The target was a DUF4304 domain-containing protein from the Parcubacteria group, possibly represented by a single domain. Its modelled binding site lay mainly on helices, with contributions from loops, a strand and both ends of the chain.

Target sequence: MAITKQFKDQLIKILFGHSTVPRGLFELNEYFRKKGFINFEEKKEDGLFIAVSTNFQYGSIVAHGKNQEELDKNIKDAILTSFEIPSSYVKEANIIKQGTRQNAYALA

The binder was a nanobody (VHH) of 118 residues, which began as: QVQLQESGGGLVQAGGSLRLSCAASGSTSGLNLMGWYRQAPGKEREFVAAIAFGIITDYADSVKGRFTISRDNAKNTVYLQMNSLKPEDTAVYYCAVGPVRDFEFDYWGQGTQVTVSS

In silico complex, binder last:
């Protein structure tokens, strides 16, 4: 069943007109639907873990962390930033690390 | 392969409140359009509220100001807080989800009964 015409018109205006956060979330979701995931190559230098994306269409995503937990958080934040989504929306975006053997990130 | 489980329905006096929940499970990735519809006996199913990406909301005029839709992103759960309930709110309430890009609800729950006594 389709949404109401009123709500559809509202969504179209928001998503394709002017609001950065709703548009960012829409584009994030469309990116992952089309591309599946974002892979990262990880290395350790001078006591820091560094991750650089290898397959992101719009450039490179770079994140750092002192441990794997902080790196994971910072990777998710860097992905959000690439779509102009503030960190306060990390729960709405719902980005997850896929499996234990991959440095790949996707939407839940 | 998406399952929707509604809960929170029941009998309440006019002026009272209820909170409906709908938990989505299965292949839920990308289902960022969520909503509630209701159907009273002998009537067509009607729109109540919808939420996109957990932030963009719309409401039927008959419930605006009394009902609030929200989403728990971590659980893929959508809620309907119903305050100041009236006998005309009596209906089976259905949860629905779908992708925003299609502007459609693809998956529907089995419904939960809400009865508001006068």
């Amino acid at each position: 069943m389709a949404i109401t015409k009123q709500f559809k018109d509202q969504l179209i205006k928001i998503l394709f007109g002017h609001s950065t956060v709703p548009r960012g979330l829409f584009e994030l979701n469309e990116y992952f639907r089309k591309k599946g995931f974002i892979n990262f190559e990880e290395k350790k230098e001078d006591g820091l873990f560094i991750a650089v994306s290898t397959n992101f269409q719009y450039g490179s995503i770079v994140a750092h962390g002192k441990n794997q937990e902080e790196l994971d958080k910072n990777i998710k934040d860097a992905i959000l930033t690439s779509f102009e989504i503030p960190s306060s929306y990390v729960k709405e975006a719902n980005i997850i690390k896929q499996g234990t053997r991959q440095n790949a990130y996707a939407l839940a | 392969q998406v399952q929707l489980q509604e809960s929170g329905g029941g009998l309440v006096q006019a002026g009272g409140s209820l909170r409906l929940s709908c938990a989505a499970s299965g292949s839920t990735s990308g289902l960022n359009l969520m909503g509630w519809y209701r159907q009273a006996p002998g009537k067509e199913r009607e729109f109540v509220a919808a939420i996109a990406f957990g932030i963009i909301t719309d409401y039927a005029d008959s419930v605006k100001g009394r009902f609030t839709i929200s989403r728990d992103n971590a659980k893929n759960t959508v809620y309907l807080q119903m305050n100041s309930l009236k006998p005309e709110d009596t209906a089976v309430y259905y949860c629905a989800v779908g992708p925003v890009r299609d502007f459609e609800f693809d998956y529907w729950g089995q419904g939960t009964q809400v009865t508001v006594s006068s």

All structures and outcomes described here came from computational prediction, and none was tested experimentally. Residues are numbered sequentially along each chain, not by an antibody scheme. Each variant was made from, and compared with, the best design so far, termed the incumbent. The first incumbent was the starting design, which could not be placed on the target with confidence.

## Variant 1: I55→D

For this binder, I55→D in CDR2 was predicted to hinder binding. The mutation exchanged a branched hydrocarbon for a negative charge, but neither design had a reliable pose, so no contact could account for the decline.

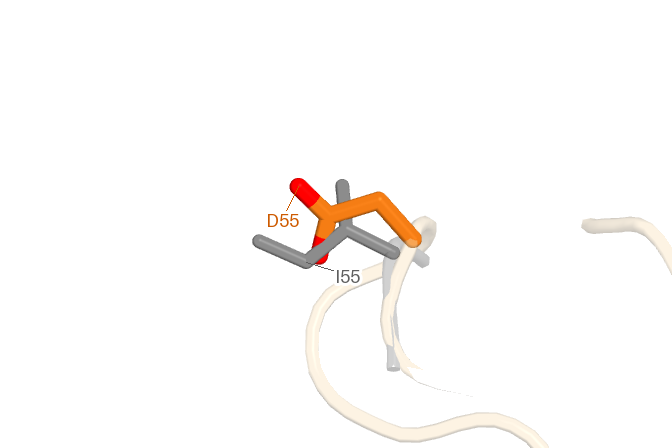
The I55→D site, with the old binder overlaid on the new pose and the old side chain gray, the new orange and target residues blue in all close-ups, though none is near enough to appear here. These views use one predicted model apiece and draw its polar contacts as dashes; only those that persist from model to model count as bonds in the text.

## Variant 2: L33→Y

Predicted affinity after L33→Y in CDR1 stood below that of the incumbent. The binding mode remained uncertain with the larger aromatic side chain, leaving the loss unexplained.

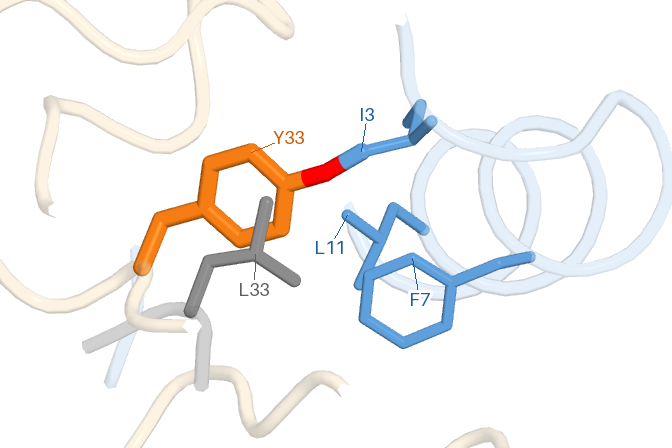
Binder mutation L33→Y beside target I3, F7 and L11.

## Variant 3: S29→K + V100→I

Our calculations indicated that S29→K + V100→I disfavored complex formation with the target. The pair added a positive charge to CDR1 and a little bulk to CDR3. No dependable pose emerged, and the two effects could not be separated.

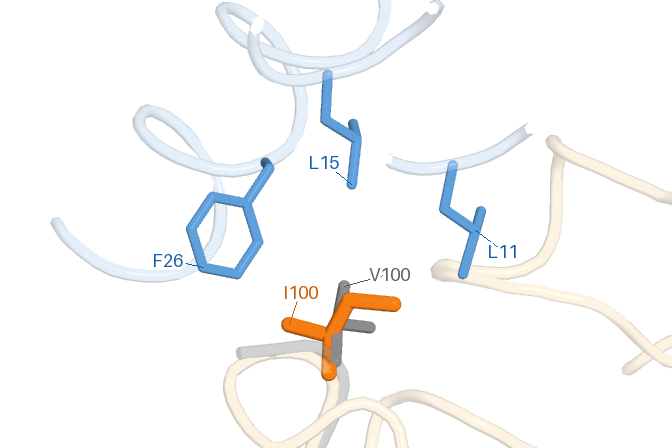
V100→I with target L11, L15 and F26, the old binder overlaid on the new pose.

## Variant 4: G30→I + F103→T

With G30→I + F103→T engineered into it, the binder was expected to be a looser partner for the target. CDR1 lost a flexible glycine and CDR3 an aromatic ring. Either might have mattered, but the complex was too uncertain to tell.

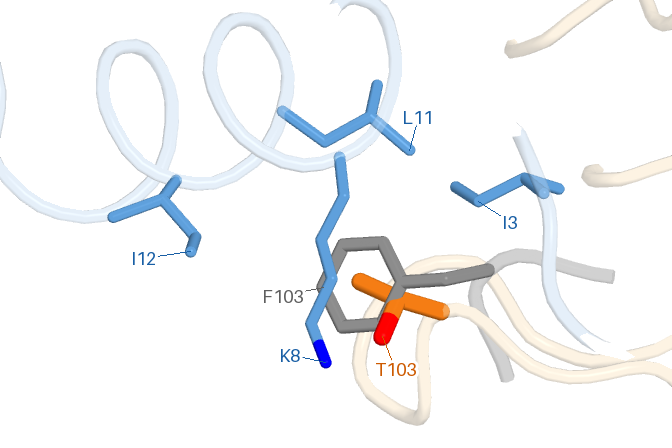
F103→T among target I3, K8, L11 and I12.

## Variant 5: T57→K + F105→E

Owing to T57→K + F105→E, the modelled complex weakened. Both mutations introduced charge, positive in CDR2 and negative in CDR3, and the binder still lacked a settled position from which contacts could be read.

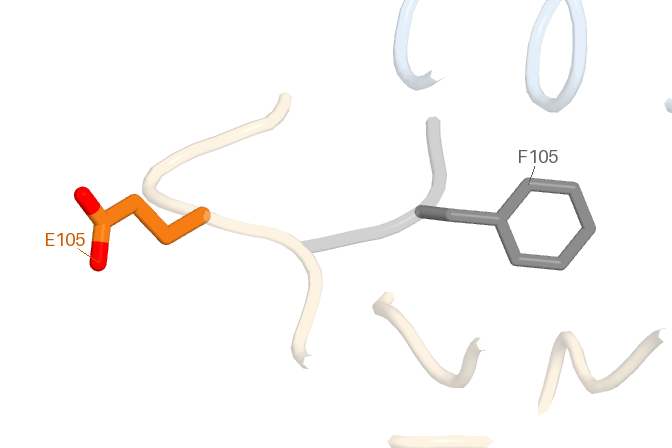
F105→E, with the old binder overlaid on the new pose and no target residue close enough to show.

## Variant 6: F105→I

The computed affinity of the F105→I variant, set against the incumbent, came out behind. Isoleucine kept this CDR3 position hydrophobic, so the size or flat shape of the ring may have mattered, although there was no trustworthy pose to confirm it. The starting design remained the incumbent.

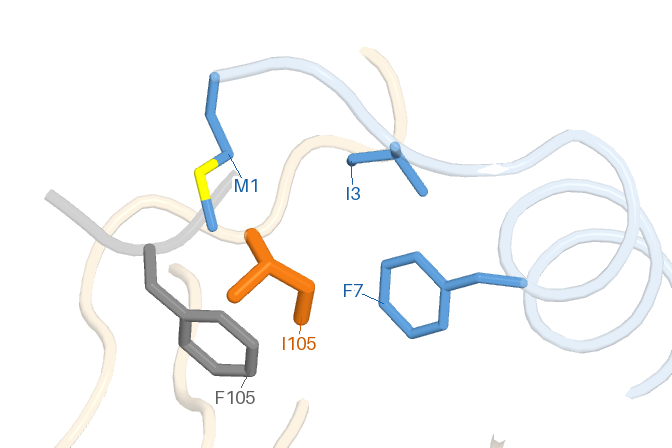
F105→I near target M1, I3 and F7.

## Variant 7: D58→Y

In this binder, D58→Y in CDR2 was predicted to help binding. Where the aspartate design had no defined placement, this variant docked confidently, with Y58 lying against Q6, F7 and Q10 on a target helix. A tyrosine plausibly suited this uncharged patch better than a carboxylate, offering a ring to the phenylalanine and a polar tip compatible with the glutamines. The variant became the incumbent.

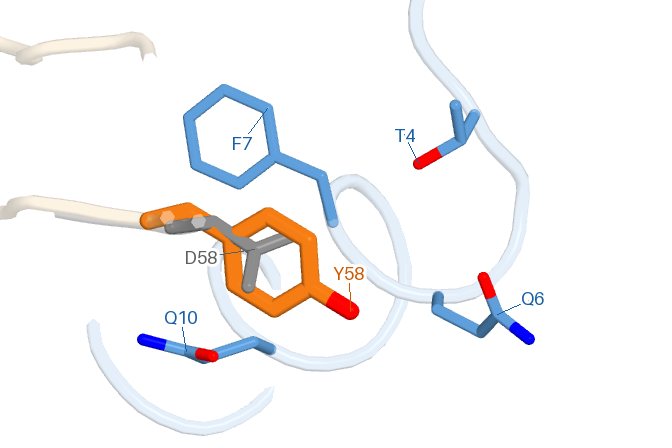
D58→Y with target T4, Q6, F7 and Q10.

## Variant 8: Y58→Q

Modelled affinity after Y58→Q fell below that of the incumbent. The tyrosine had rested on target Q6, F7 and Q10, and with glutamine the pose became uncertain again. Removing the original negative charge therefore seemed insufficient, and the broad ring was probably part of the benefit. Y58 was retained.

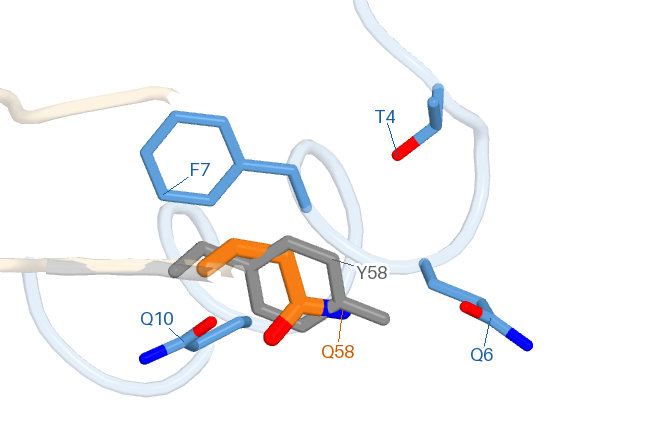
Y58→Q beside target T4, Q6, F7 and Q10.

## Variant 9: P99→Y + R101→A

Our calculations indicated that P99→Y + R101→A in CDR3 strongly favored complex formation. P99 had made no consistent contact, whereas Y99 leaned on target R33. R101 had lain against target F26, E30 and R33, bringing its positive charge close to that of R33, while the small A101 touched only E30.

Binder D102 now formed a salt bridge with target R33. Elsewhere, binder A52 reached target L11, I55 moved from target P22 to V21, and E104 left target A2. Relief of charge repulsion and new packing around the target arginine were both plausible causes, but neither mutation was tested alone. Both were carried forward.

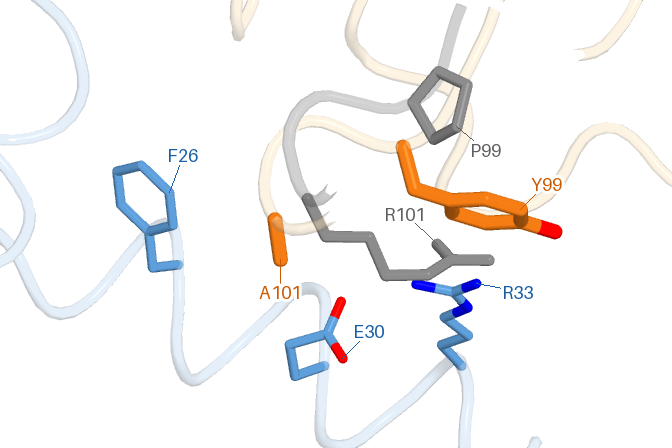
P99→Y + R101→A with target F26, E30 and R33.

## Variant 10: F53→W

Once F53→W was introduced into CDR2, the binder was predicted to be a looser partner. F53 had nestled against target L25, F26 and N29. Tryptophan kept the contacts with L25 and F26 and hydrogen-bonded to N29, and binder G30 gained a backbone hydrogen bond with target A108. However, binder A52 parted from target L11, and framework R71 lost its hydrogen bond to the backbone of target E92. The larger ring may have displaced its neighbors at a cost the new bonds did not repay, and F53 stayed.

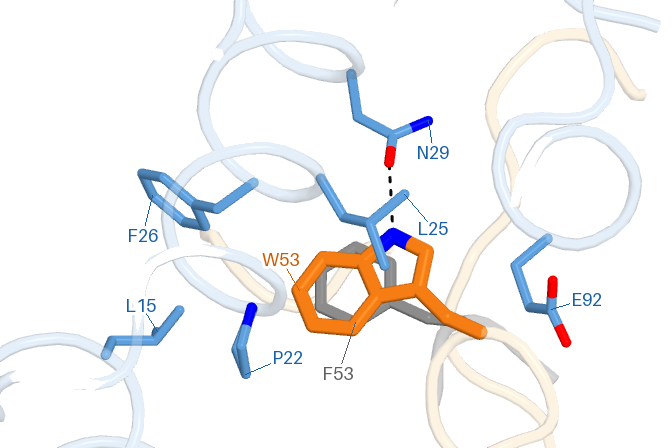
F53→W among target L15, P22, L25, F26, N29 and E92.

## Variant 11: I51→M

Owing to I51→M in CDR2, the computed complex strengthened. Both side chains only grazed target F7, so direct contact did not explain the gain. Nearby, binder I56 came to rest on F7, while V100 lost contact with target L11. The flexible methionine may have acted indirectly, by changing how CDR2 sat on the helix. M51 joined Y58, Y99 and A101 in the incumbent.

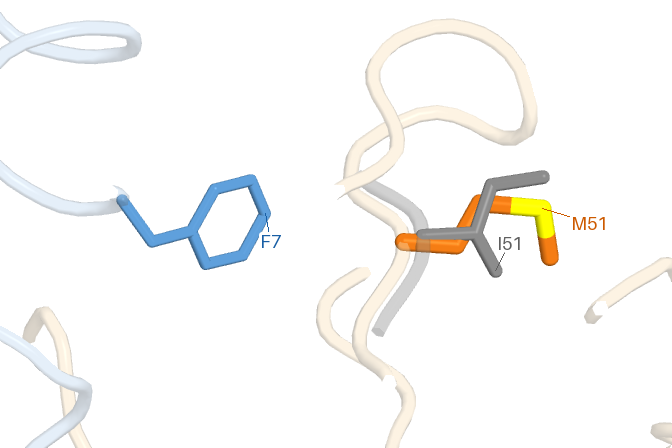
I51→M near target F7.

## Variant 12: Y99→L

Set against the incumbent, the predicted affinity of the Y99→L variant came out far behind. Leucine still touched target R33, but binder N32 lost its hydrogen bond to target N29, and binder L33 left target I3. Binder I55 slid from target V21 to P22 and L25, and F53 reached target L15. An aromatic face can interact with an arginine's charge in a way that leucine cannot, which may explain why contact alone was not enough.

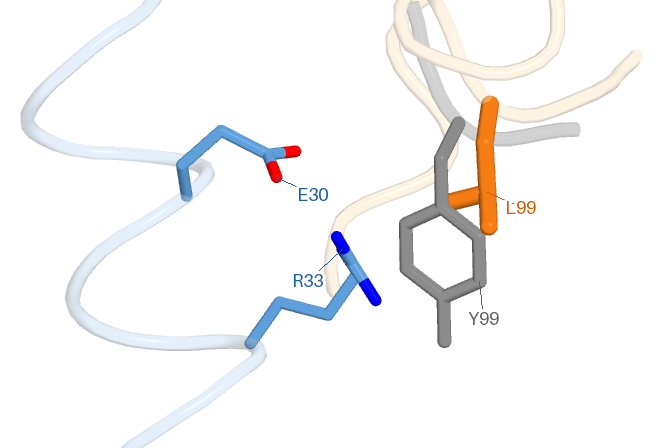
Y99→L beside target E30 and R33.

## Variant 13: A50→I

For this binder, A50→I in CDR2 was computed to hinder binding severely. Alanine had sat against target F7, and isoleucine extended to I3 as well. Binder L33, however, lost its hold on those same residues, and the hydrogen bond to target N29 passed from binder N32 to the G30 backbone. The bulkier side chain appeared to crowd a space that L33 already filled well.

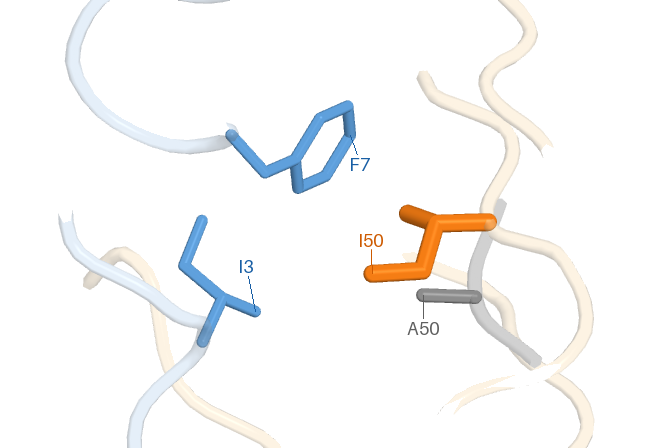
A50→I with target I3 and F7.

## Variant 14: T28→G + F53→L

Expected affinity after T28→G + F53→L stood below the incumbent's. T28 in CDR1 had only brushed target A108, and glycine made no lasting contact. L53 met target L25, F26 and N29, as phenylalanine had. The backbones of binder G30 and T57 gained hydrogen bonds to target N29 and Q10, respectively, but binder S29 lost its bond to the backbone of target L107, and L33 and A52 separated from target I3 and L11. This variant alone could not assign the loss to either mutation.

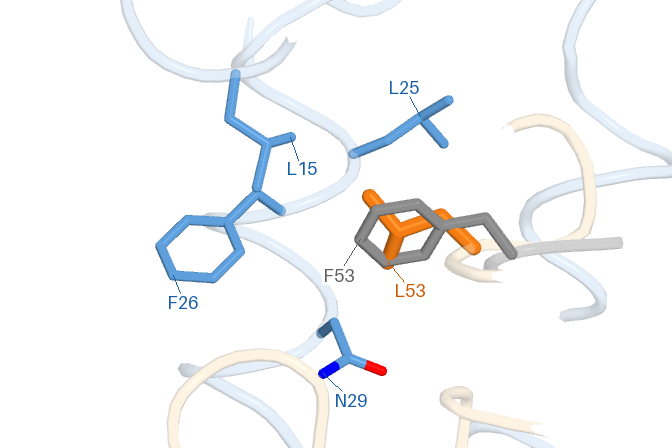
F53→L in the double mutant, with target L15, L25, F26 and N29.

## Variant 15: F53→L

Our calculations indicated that F53→L alone strongly disfavored complex formation. Leucine again kept the contacts with target L25, F26 and N29, but binder I56 came away from target F7, and F103 from target F26. New contacts of binder N32 with target N29 and E104 with target A2 did not compensate.

As tryptophan had also fared worse, this largely hydrophobic patch seemed to suit the size and shape of phenylalanine. The milder loss in variant 14 suggested that T28→G had softened the damage, for reasons the contacts left unclear.

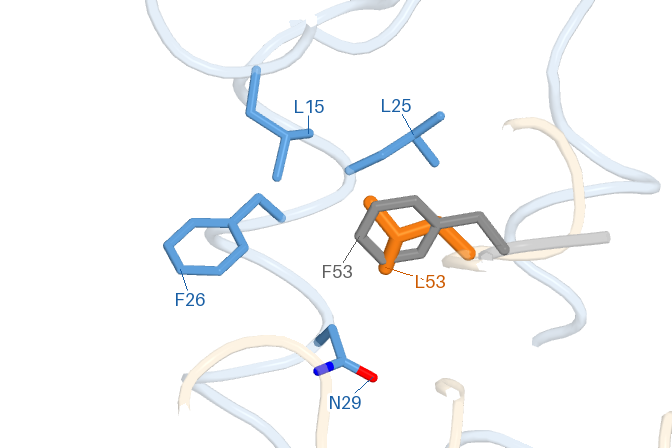
F53→L alone, among target L15, L25, F26 and N29.

## Variant 16: Y58→F

With Y58→F built into it, the binder was modelled as a much looser partner. In the incumbent, Y58 lay on target Q6 and F7. Without the hydroxyl, the ring left Q6 and contacted F7, Q10, L11 and I14. Binder N32, F47 and F53 gained packing against target N29, F7 and L15, respectively, but binder L33, Y37 and F47 lost target I3, M1 and T4.

The more hydrophobic ring may have settled further along the helix, drawing the binder off the target's N-terminus. No hydrogen bond was identified for the tyrosine hydroxyl, so its role in positioning remained an inference.

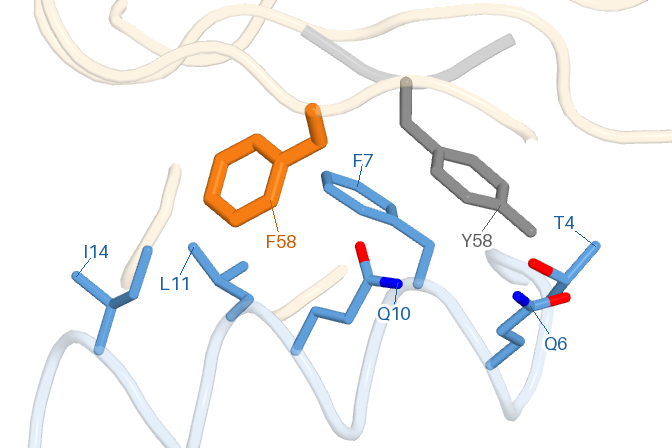
Y58→F with target T4, Q6, F7, Q10, L11 and I14.

## Variant 17: Y58→F + D102→Y

Owing to Y58→F + D102→Y, the predicted complex weakened greatly. F58 again left target Q6, lying on F7, L11 and I14, and the salt bridge from D102 in CDR3 to target R33 gave way to a glancing tyrosine contact. The pose shifted: binder F47, I55 and I56 picked up target F7, L25 and P22, respectively, while S29, L33 and Y37 lost target L107, I3 and M1. Losing the charge pair was plausibly harmful, but Y58→F had been very damaging alone, so the share of D102→Y was unresolved.

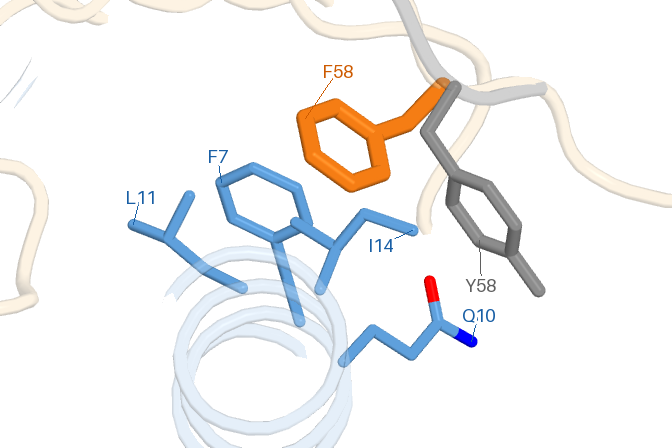
Y58→F in the double mutant, with target F7, Q10, L11 and I14 and the old binder overlaid on the new pose.

## The final design and the target's preferences

The best design was variant 11, which carried I51→M + D58→Y + P99→Y + R101→A. It had a confidently modelled interface and was predicted to bind far better than the starting design.

Final sequence: QVQLQESGGGLVQAGGSLRLSCAASGSTSGLNLMGWYRQAPGKEREFVAAMAFGIITYYADSVKGRFTISRDNAKNTVYLQMNSLKPEDTAVYYCAVGYVADFEFDYWGQGTQVTVSS

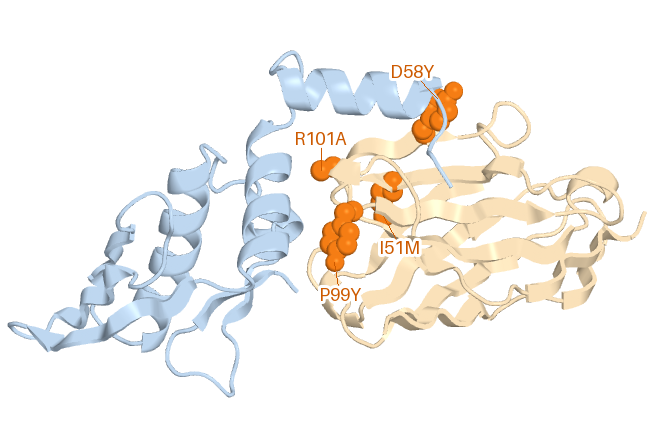
The whole final complex, with the target pale blue, the binder pale orange and the mutated side chains M51, Y58, Y99 and A101 as orange spheres.

The predictions favored a binder that covered the target's hydrophobic helical surface with closely fitted side chains. Binder L33, A50, I56 and Y58 surrounded target F7, while F103 lay across target I3, K8, L11, I12 and F26, and F53 and V100 also met F26. Binder I55 rested on target V21, Y89 and E92. The target's N-terminus was held by backbone hydrogen bonds from binder F103 and F105 and by packing from framework Y37, F47 and W108, and its C-terminus by hydrogen bonds from binder S29 and G30. Binder N32, R71 and N73 added hydrogen bonds to target N29, E92 and K91, respectively, although these binder positions were never varied.

Among the side chains compared, the predictions favored tyrosine at binder position 58, apparently for both its ring and its hydroxyl, phenylalanine at 53, a small alanine at 50 and methionine at 51. Around target R33, they favored an aromatic residue at 99 together with a small neutral residue at 101 and an acidic one at 102, the last two never tested in isolation. The changes to avoid were extra bulk at 50, a larger or smaller residue at 53, loss of the tyrosine at 58 or 99 and, probably, a positive charge facing target R33. Even conservative mutations that kept or added local contacts lowered predicted affinity, often while contacts elsewhere in the interface came apart.